# Side-chain chemistry of a minibinder against abasic site processing protein

This site on abasic site processing protein posed a mixed chemical problem. Its strands presented nonpolar side chains and backbone groups, while nearby helices carried polar and charged residues. A binder had to cover the greasy surface without stranding polar groups away from water. All structures and binding outcomes described here were predicted by computer, and none was measured.

Target sequence: MEEKNMCGRYFFDLSSRELKDYYDQVIPNATSKQIRVGYNEIFPSNHVVTLAVNQESKIVPGVTKWGFHGFKKGQLMINARAETVEEKKTFSKAFRETRCVFPLSGFYEWDSEKRKLLFTSSESDVFYLGGFYRIHKTGAGFETESIIMTTKPNESVSSIHDRMPLIIQKDHIEKWITELDFARNYLTAGMPELCRTEVTK

Starting binder, 78 residues: MTLQQLLFWIIQSADVASVETLEEMIFLLGQGIEAYMNRPEDDDDNVNNYNLDDLKELYRDLEALLEERKAEDAARAQ

Structure prediction before any mutation:
Amino acid sequence: MEEKNMCGRYFFDLSSRELKDYYDQVIPNATSKQIRVGYNEIFPSNHVVTLAVNQESKIVPGVTKWGFHGFKKGQLMINARAETVEEKKTFSKAFRETRCVFPLSGFYEWDSEKRKLLFTSSESDVFYLGGFYRIHKTGAGFETESIIMTTKPNESVSSIHDRMPLIIQKDHIEKWITELDFARNYLTAGMPELCRTEVTK
Amino acid sequence: MTLQQLLFWIIQSADVASVETLEEMIFLLGQGIEAYMNRPEDDDDNVNNYNLDDLKELYRDLEALLEERKAEDAARAQ
């Protein structure tokens, strides 16, 4: 029995000016902490560019480590289902208080013939996945850990996978992060139809 | 601003922050620690796996960084 099929790989293309700008803003602090910020193909547990609010209530880029460590050794939780996020003890407080978004170029999934597919926006070279973070103490100190949310797939994804990431429209990012009632209503929103292409390599 | 959001900002910026910004971080963290000490008991404290001593340690680390940054700034002003 497979435990979960998850949206667990995405593409952060530094040739995008917008993504490069976020990346460049986080690099000085990350370099000082000896953290390698991921780009191109992003895997779970990588440190990734994330947008969240700062002390001035402005949306700014930062760095989070993708995945919440569970209580059991080796347990890493990288997704949370929009349908149940407020019911799960591990996720509910972070969802209510510390929502964020993940800017990206596309995400990967594999079809039944194990072909690697890249899903992208038809409207922009950048789009945003909804999620949340927590500040968590590990043996090495404080870590900012993050979760990407998933939802039911629309027709552009459903033939390939039974989940898709929760996509936040750019002009909704501020409300997603700062307004809990908006975020709760967004949990049942329909997702935009995506383009997909086969990755030959 | 929640304590989690304050910690996010500190973690994301302190290593490259100016003296003025570090002073603001220290002031706000002090207020956050006081609020943390006075919080009602809740069932979510262990989700984040830190306690008051961890927050106080961060506070001391910021104070040390501030003094280091002041010395660096003074050396450049020569």
């Amino acid at each position: 029995m497979e435990e979960k099929n998850m949206c667990g790989r995405y593409f952060f293309d530094l040739s995008s000016r917008e993504l490069k700008d976020y990346y460049d803003q986080v690099i000085p602090n990350a370099t000082s902490k000896q953290i390698r910020v991921g780009y191109n193909e992003i895997f779970p547990s990588n440190h990734v560019v994330t947008l969240a609010v700062n002390q001035e209530s402005k949306i700014v880029p930062g760095v989070t480590k993708w995945g919440f460590h569970g209580f059991k050794k080796g347990q890493l939780m990288i997704n949370a289902r929009a349908e149940t996020v407020e019911e799960k003890k591990t996720f509910s407080k972070a969802f209510r208080e510390t929502r964020c978004v993940f800017p990206l170029s596309g995400f990967y999934e594999w079809d039944s013939e194990k072909r690697k597919l890249l899903f992208t926006s038809s409207e922009s070279d950048v789009f945003y996945l909804g999620g949340f973070y927590r500040i968590h103490k590990t043996g090495a100190g404080f870590e900012t850990e993050s979760i990407i949310m998933t939802t039911k797939p629309n027709e552009s994804v459903s033939s390939i996978h039974d989940r898709m990431p929760l996509i936040i429209q750019k002009d909704h990012i501020e409300k997603w992060i700062t307004e809990l009632d908006f975020a709760r209503n967004y949990l049942t929103a329909g997702m935009p139809e995506l383009c997909r292409t086969e990755v030959t390599k | 601003m929640t304590l989690q959001q304050l910690l996010f900002w500190i973690i994301q910026s302190a290593d490259v922050a100016s003296v003025e910004t570090l002073e603001e971080m220290i002031f706000l963290l002090g207020q956050g620690i006081e609020a943390y000490m006075n919080r009602p008991e809740d069932d979510d404290d262990n989700v984040n796996n830190y306690n008051l001593d961890d927050l106080k340690e961060l506070y001391r680390d910021l104070e040390a960084l501030l003094e280091e940054r002041k010395a660096e700034d003074a050396a450049r002003a020569q």

The binder's first helix laid Phe8 against target Ala52, Tyr133 and Thr144, and Leu7 and Ile11 against target Ile135. A binder loop and the third helix engaged target Lys137 and Phe142. Each variant carried replacements in the binder and was compared with the parent sequence, meaning the best design up to that point.

## 1. Asp44Phe

The model suggested that Asp44Phe did not affect recognition of the target. Neither the carboxylate nor the aromatic ring found a lasting partner from this loop position, so the added nonpolar surface apparently went unused. The starting design remained the parent sequence.

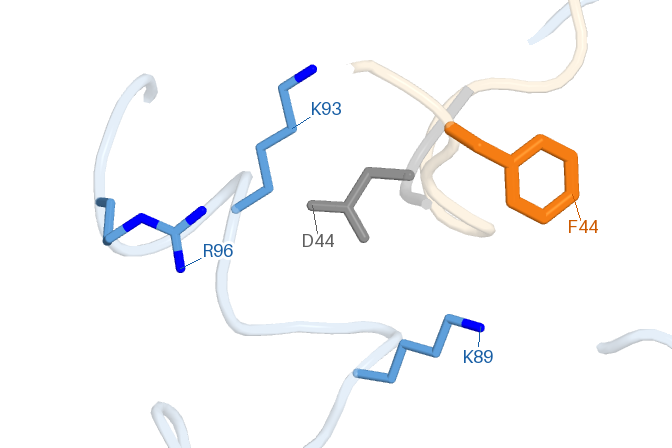
Asp44Phe near target Lys89, Lys93 and Arg96, with the old side chain gray, the new one orange and target residues blue. Dashes in these pictures mark polar contacts in a single prediction; the text follows the consensus of the predictions, so the two can differ.

## 2. Asn49Trp + Tyr50Ala

Benchmarked against the parent sequence, Asn49Trp + Tyr50Ala ranked lower for predicted binding. In the binder loop, Asn49 had touched target His136 and hydrogen-bonded to the Lys137 backbone, whereas tryptophan only grazed target Ile135. Alanine kept tyrosine's contact with target Phe142 but lost Lys137. A poorer grip on this strand probably explained the result, though neither replacement could be blamed alone. Both were dropped.

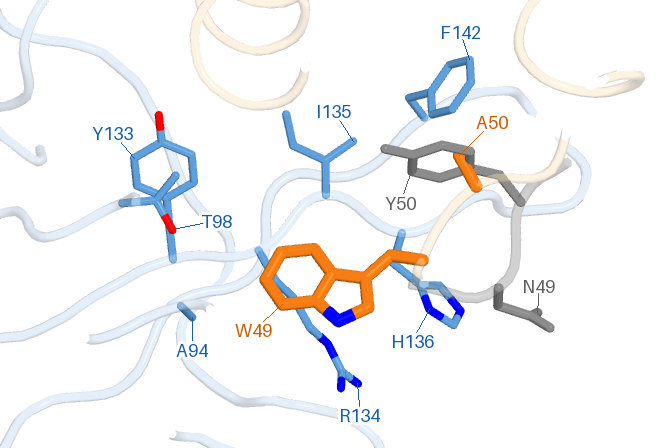
Asn49Trp + Tyr50Ala with target residues including Ile135, His136 and Phe142.

## 3. Asp42Thr + Val47Glu

Asp42Thr + Val47Glu versus the parent sequence was a predicted tie. Loop position 42 stayed free of the target. Binder Val47 had hydrogen-bonded through its backbone to target Arg134, while glutamate merely brushed target Lys89, forming no salt bridge. The pair was not kept.

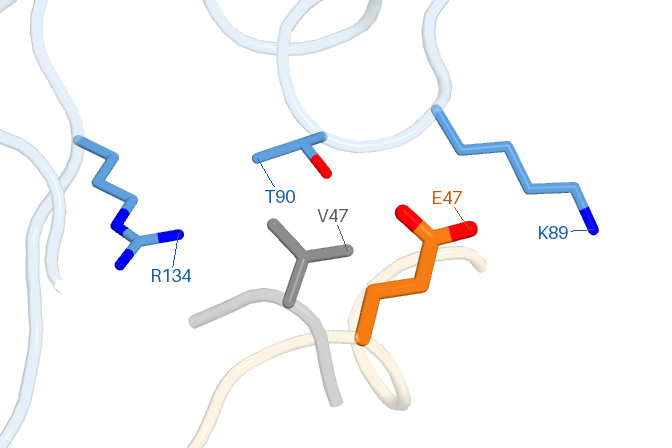
Val47Glu with target Lys89, Thr90 and Arg134.

## 4. Gln4Asn

The complex bearing Gln4Asn was predicted to be tighter than that of the parent sequence. Shortening this first-helix amide by one methylene preserved contact with target Ile135 but removed a hydrogen bond to its backbone. Elsewhere, binder Asn49 settled against target Lys137 and binder Tyr50 against target Ile135, while some other loop contacts disappeared. The shorter side chain may have let the binder seat differently. Asn4 was carried forward.

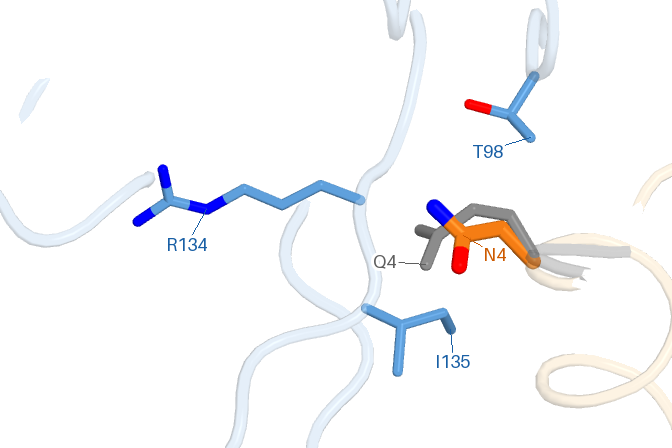
Gln4Asn with target Thr98, Arg134 and Ile135.

## 5. Asn51Thr

Modelling indicated that Asn51Thr enhanced recognition of the target. Neither residue engaged the target consistently, so the contacts did not explain the gain. Threonine's branched side chain might have restrained the loop. Thr51 joined the parent sequence.

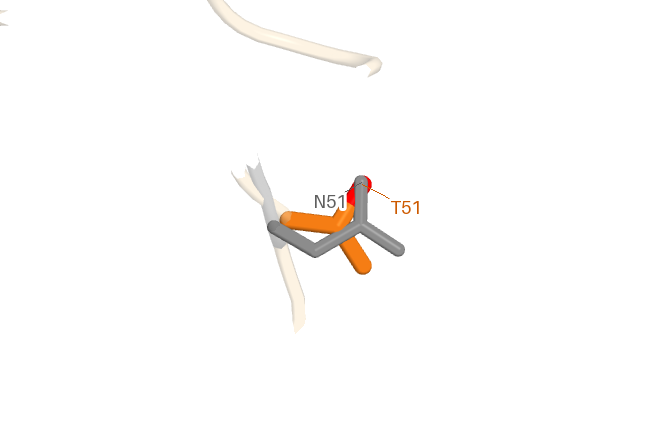
Asn51Thr, with no target residue close enough to draw.

## 6. Gln12Asn + Asp43Ser

Set against the parent sequence, Gln12Asn + Asp43Ser ranked higher for computed binding. In the first helix, Asn12 retained hydrogen bonds to target Asn29 and the Val63 backbone, and still touched Gly62, but no longer rested against Val63. In the loop, Ser43 gave up a salt bridge to target Lys93. Binder Asp44 now lay against that lysine, though also near the like-charged target Glu97. The contacts offered no clear cause, and neither replacement was tested alone. Both were carried forward.

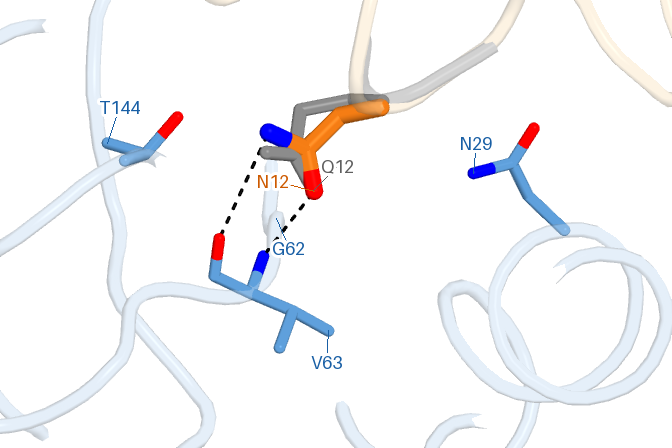
Gln12Asn with target Asn29, Gly62, Val63 and Thr144.

## 7. Asp15Ser + Tyr50Ile

Between Asp15Ser + Tyr50Ile and the parent sequence, the predicted advantage went to the parent. Ser15, just past the first helix, added hydrogen bonds to target Asn29 but lost close packing with Ser32. Ile50 touched target Ile135 and Phe142, as tyrosine had. Losing either the charge or the aromatic ring may have outweighed the new hydrogen bonds, which must compete with bonds to water. Neither replacement was kept.

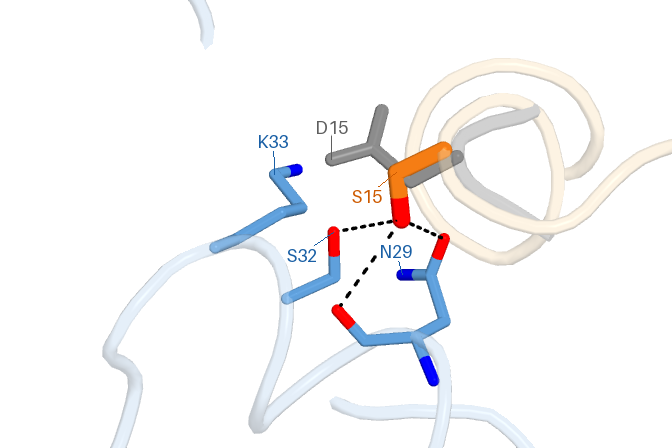
Asp15Ser with target Asn29, Ser32 and Lys33.

## 8. Val16Lys

With Val16Lys, the modelled complex was likely no different in strength. Both loop residues lay against target Pro28 and Asn29, suggesting that lysine's methylene chain could stand in for valine. The parent sequence retained Val16.

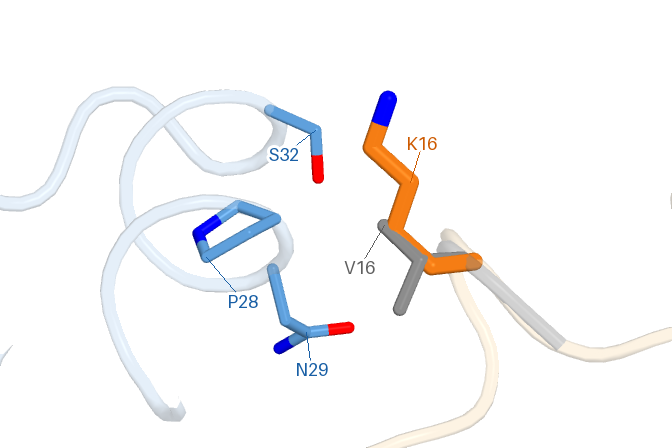
Val16Lys with target Pro28, Asn29 and Ser32.

## 9. Asn4Asp

The model suggested that Asn4Asp left recognition unchanged. Similar in size to asparagine, aspartate stayed against target Ile135 and added a salt bridge to Lys93. Meanwhile, binder Asn49 traded several contacts with target His136 and Lys137 for a backbone hydrogen bond. These changes may have cancelled out, and Asn4 stayed.

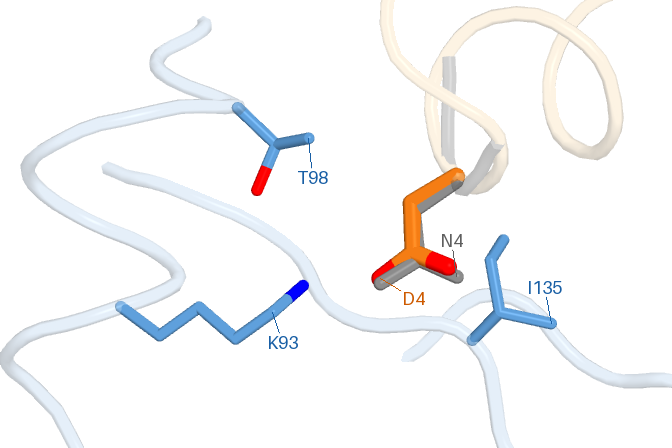
Asn4Asp with target Lys93, Thr98 and Ile135.

## 10. Met1Gln + Thr2Lys

Compared with the parent sequence, Met1Gln + Thr2Lys ranked lower for predicted binding. At the binder's amino terminus, Met1 had rested on target Gln55 and Thr2 on target Glu97. Both contacts vanished, even though lysine was opposite in charge to that glutamate. Binder Trp9 and Asn49 also lost hydrogen bonds, and new packing along the first helix apparently did not compensate. The pair was discarded.

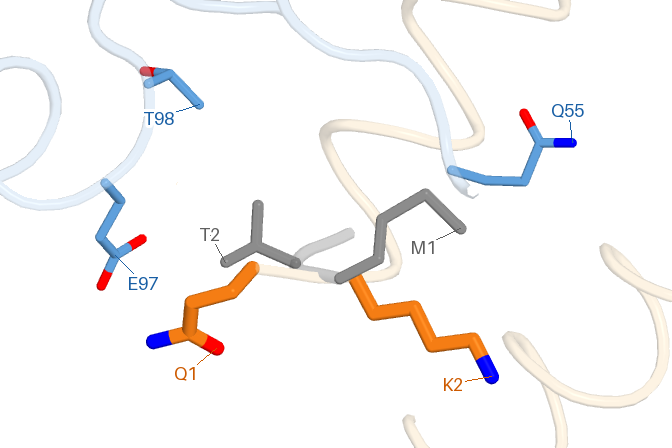
Met1Gln + Thr2Lys with target Gln55, Glu97 and Thr98.

## 11. Asn49Ser

Asn49Ser and the parent sequence tied in computed binding. Serine covered less surface but still hydrogen-bonded to target His136 and the Lys137 backbone, suggesting that polar pairing mattered more than bulk at this loop position. Asn49 was retained.

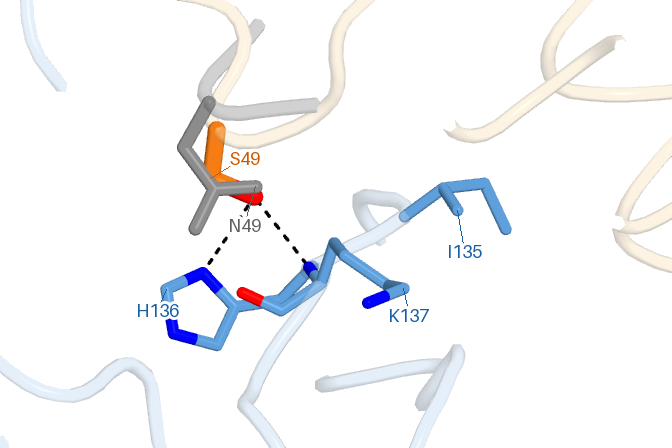
Asn49Ser with target Ile135, His136 and Lys137.

## 12. Gln31Glu

The Gln31Glu complex was expected to be about as tight as that of the parent sequence. This second-helix position made no persistent target contact as either amide or acid, which probably made the charge immaterial. The replacement was not adopted.

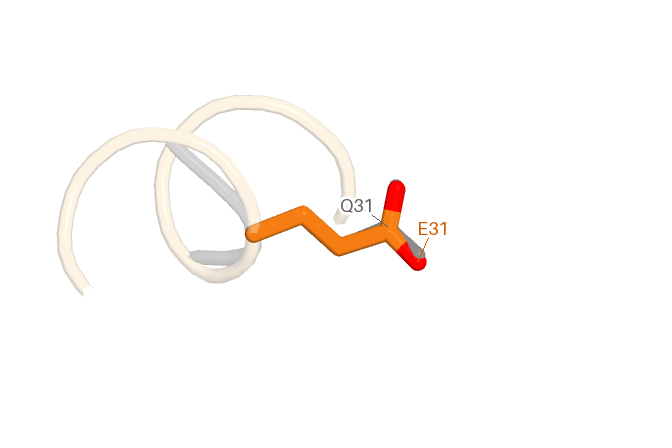
Gln31Glu, with no target residue within drawing distance.

## 13. Thr2Ile + Leu58Val

According to the model, Thr2Ile + Leu58Val did not alter recognition. Isoleucine, branched like threonine, still met target Glu97, and the smaller valine in the third helix still reached target Phe142. Preserved packing plausibly explained the tie, and the parent sequence stood.

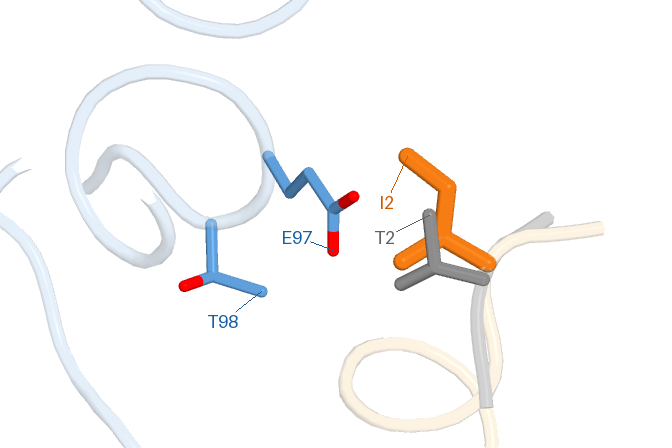
Thr2Ile with target Glu97 and Thr98.

## 14. Val47Ile

Benchmarked against the parent sequence, Val47Ile ranked equally for predicted binding. The extra carbon turned a glancing loop contact with target Lys93 into fuller packing, but covering a flexible lysine may have been worth little. Val47 stayed.

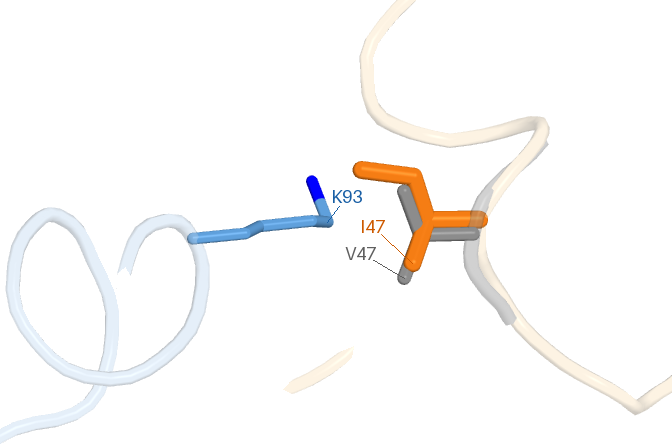
Val47Ile with target Lys93.

## 15. Asp44Glu

Asp44Glu versus the parent sequence came out even in predicted binding. The longer loop acid exchanged contact with target Lys93 for a salt bridge to Arg96, yet remained near the negative Glu97. One interaction seemingly substituted for another, and Asp44 was kept.

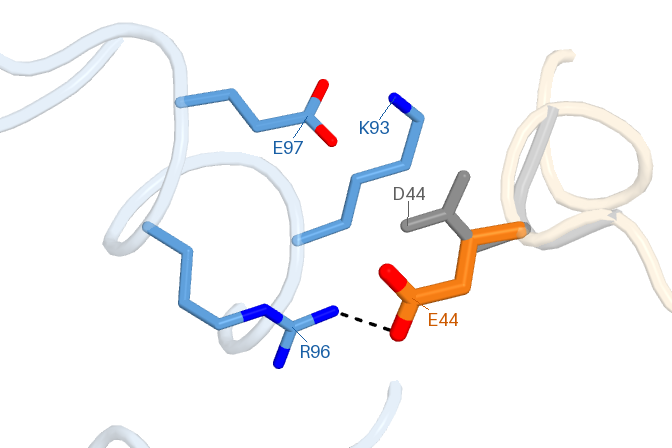
Asp44Glu with target Lys93, Arg96 and Glu97.

## The resulting design and the target's preferences

The best design carried Gln4Asn + Gln12Asn + Asp43Ser + Asn51Thr and ranked far above the start in predicted binding, with a confidently modelled interface.

Final sequence: MTLNQLLFWIINSADVASVETLEEMIFLLGQGIEAYMNRPEDSDDNVNNYTLDDLKELYRDLEALLEERKAEDAARAQ

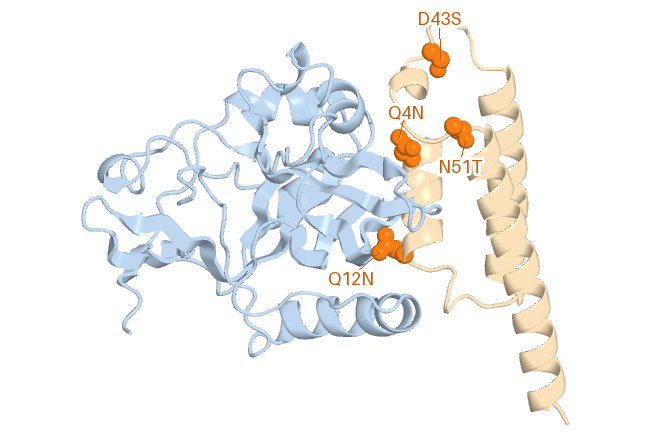
The final complex, with the target pale blue, the binder pale orange and side chains differing from the start as orange spheres.

The predicted interface rested on binder Phe8 against target Ala52, Tyr133 and Thr144, and on nonpolar binder Leu7, Ile11, Leu55 and Leu58 over target Ile135 and Phe142. Binder Trp9 hydrogen-bonded to target Gln55, and binder Asp54 formed a salt bridge with target Lys137. Of these positions only 58 was varied, so the others' importance was inferred from structure.

Around that core, the predictions favored a short amide or acid at binder position 4, threonine at 51, a small hydrogen-bonding residue at 49, and Asn12 together with Ser43. They also favored keeping Met1, Asp15, aromatic Tyr50 and a branched residue at 2, although that evidence came only from paired replacements. They disfavored changes that detached the amino terminus or stripped the loop's contacts with target His136 and Lys137, and gave no reward for extra charge or bulk at positions 16, 31, 44 and 47.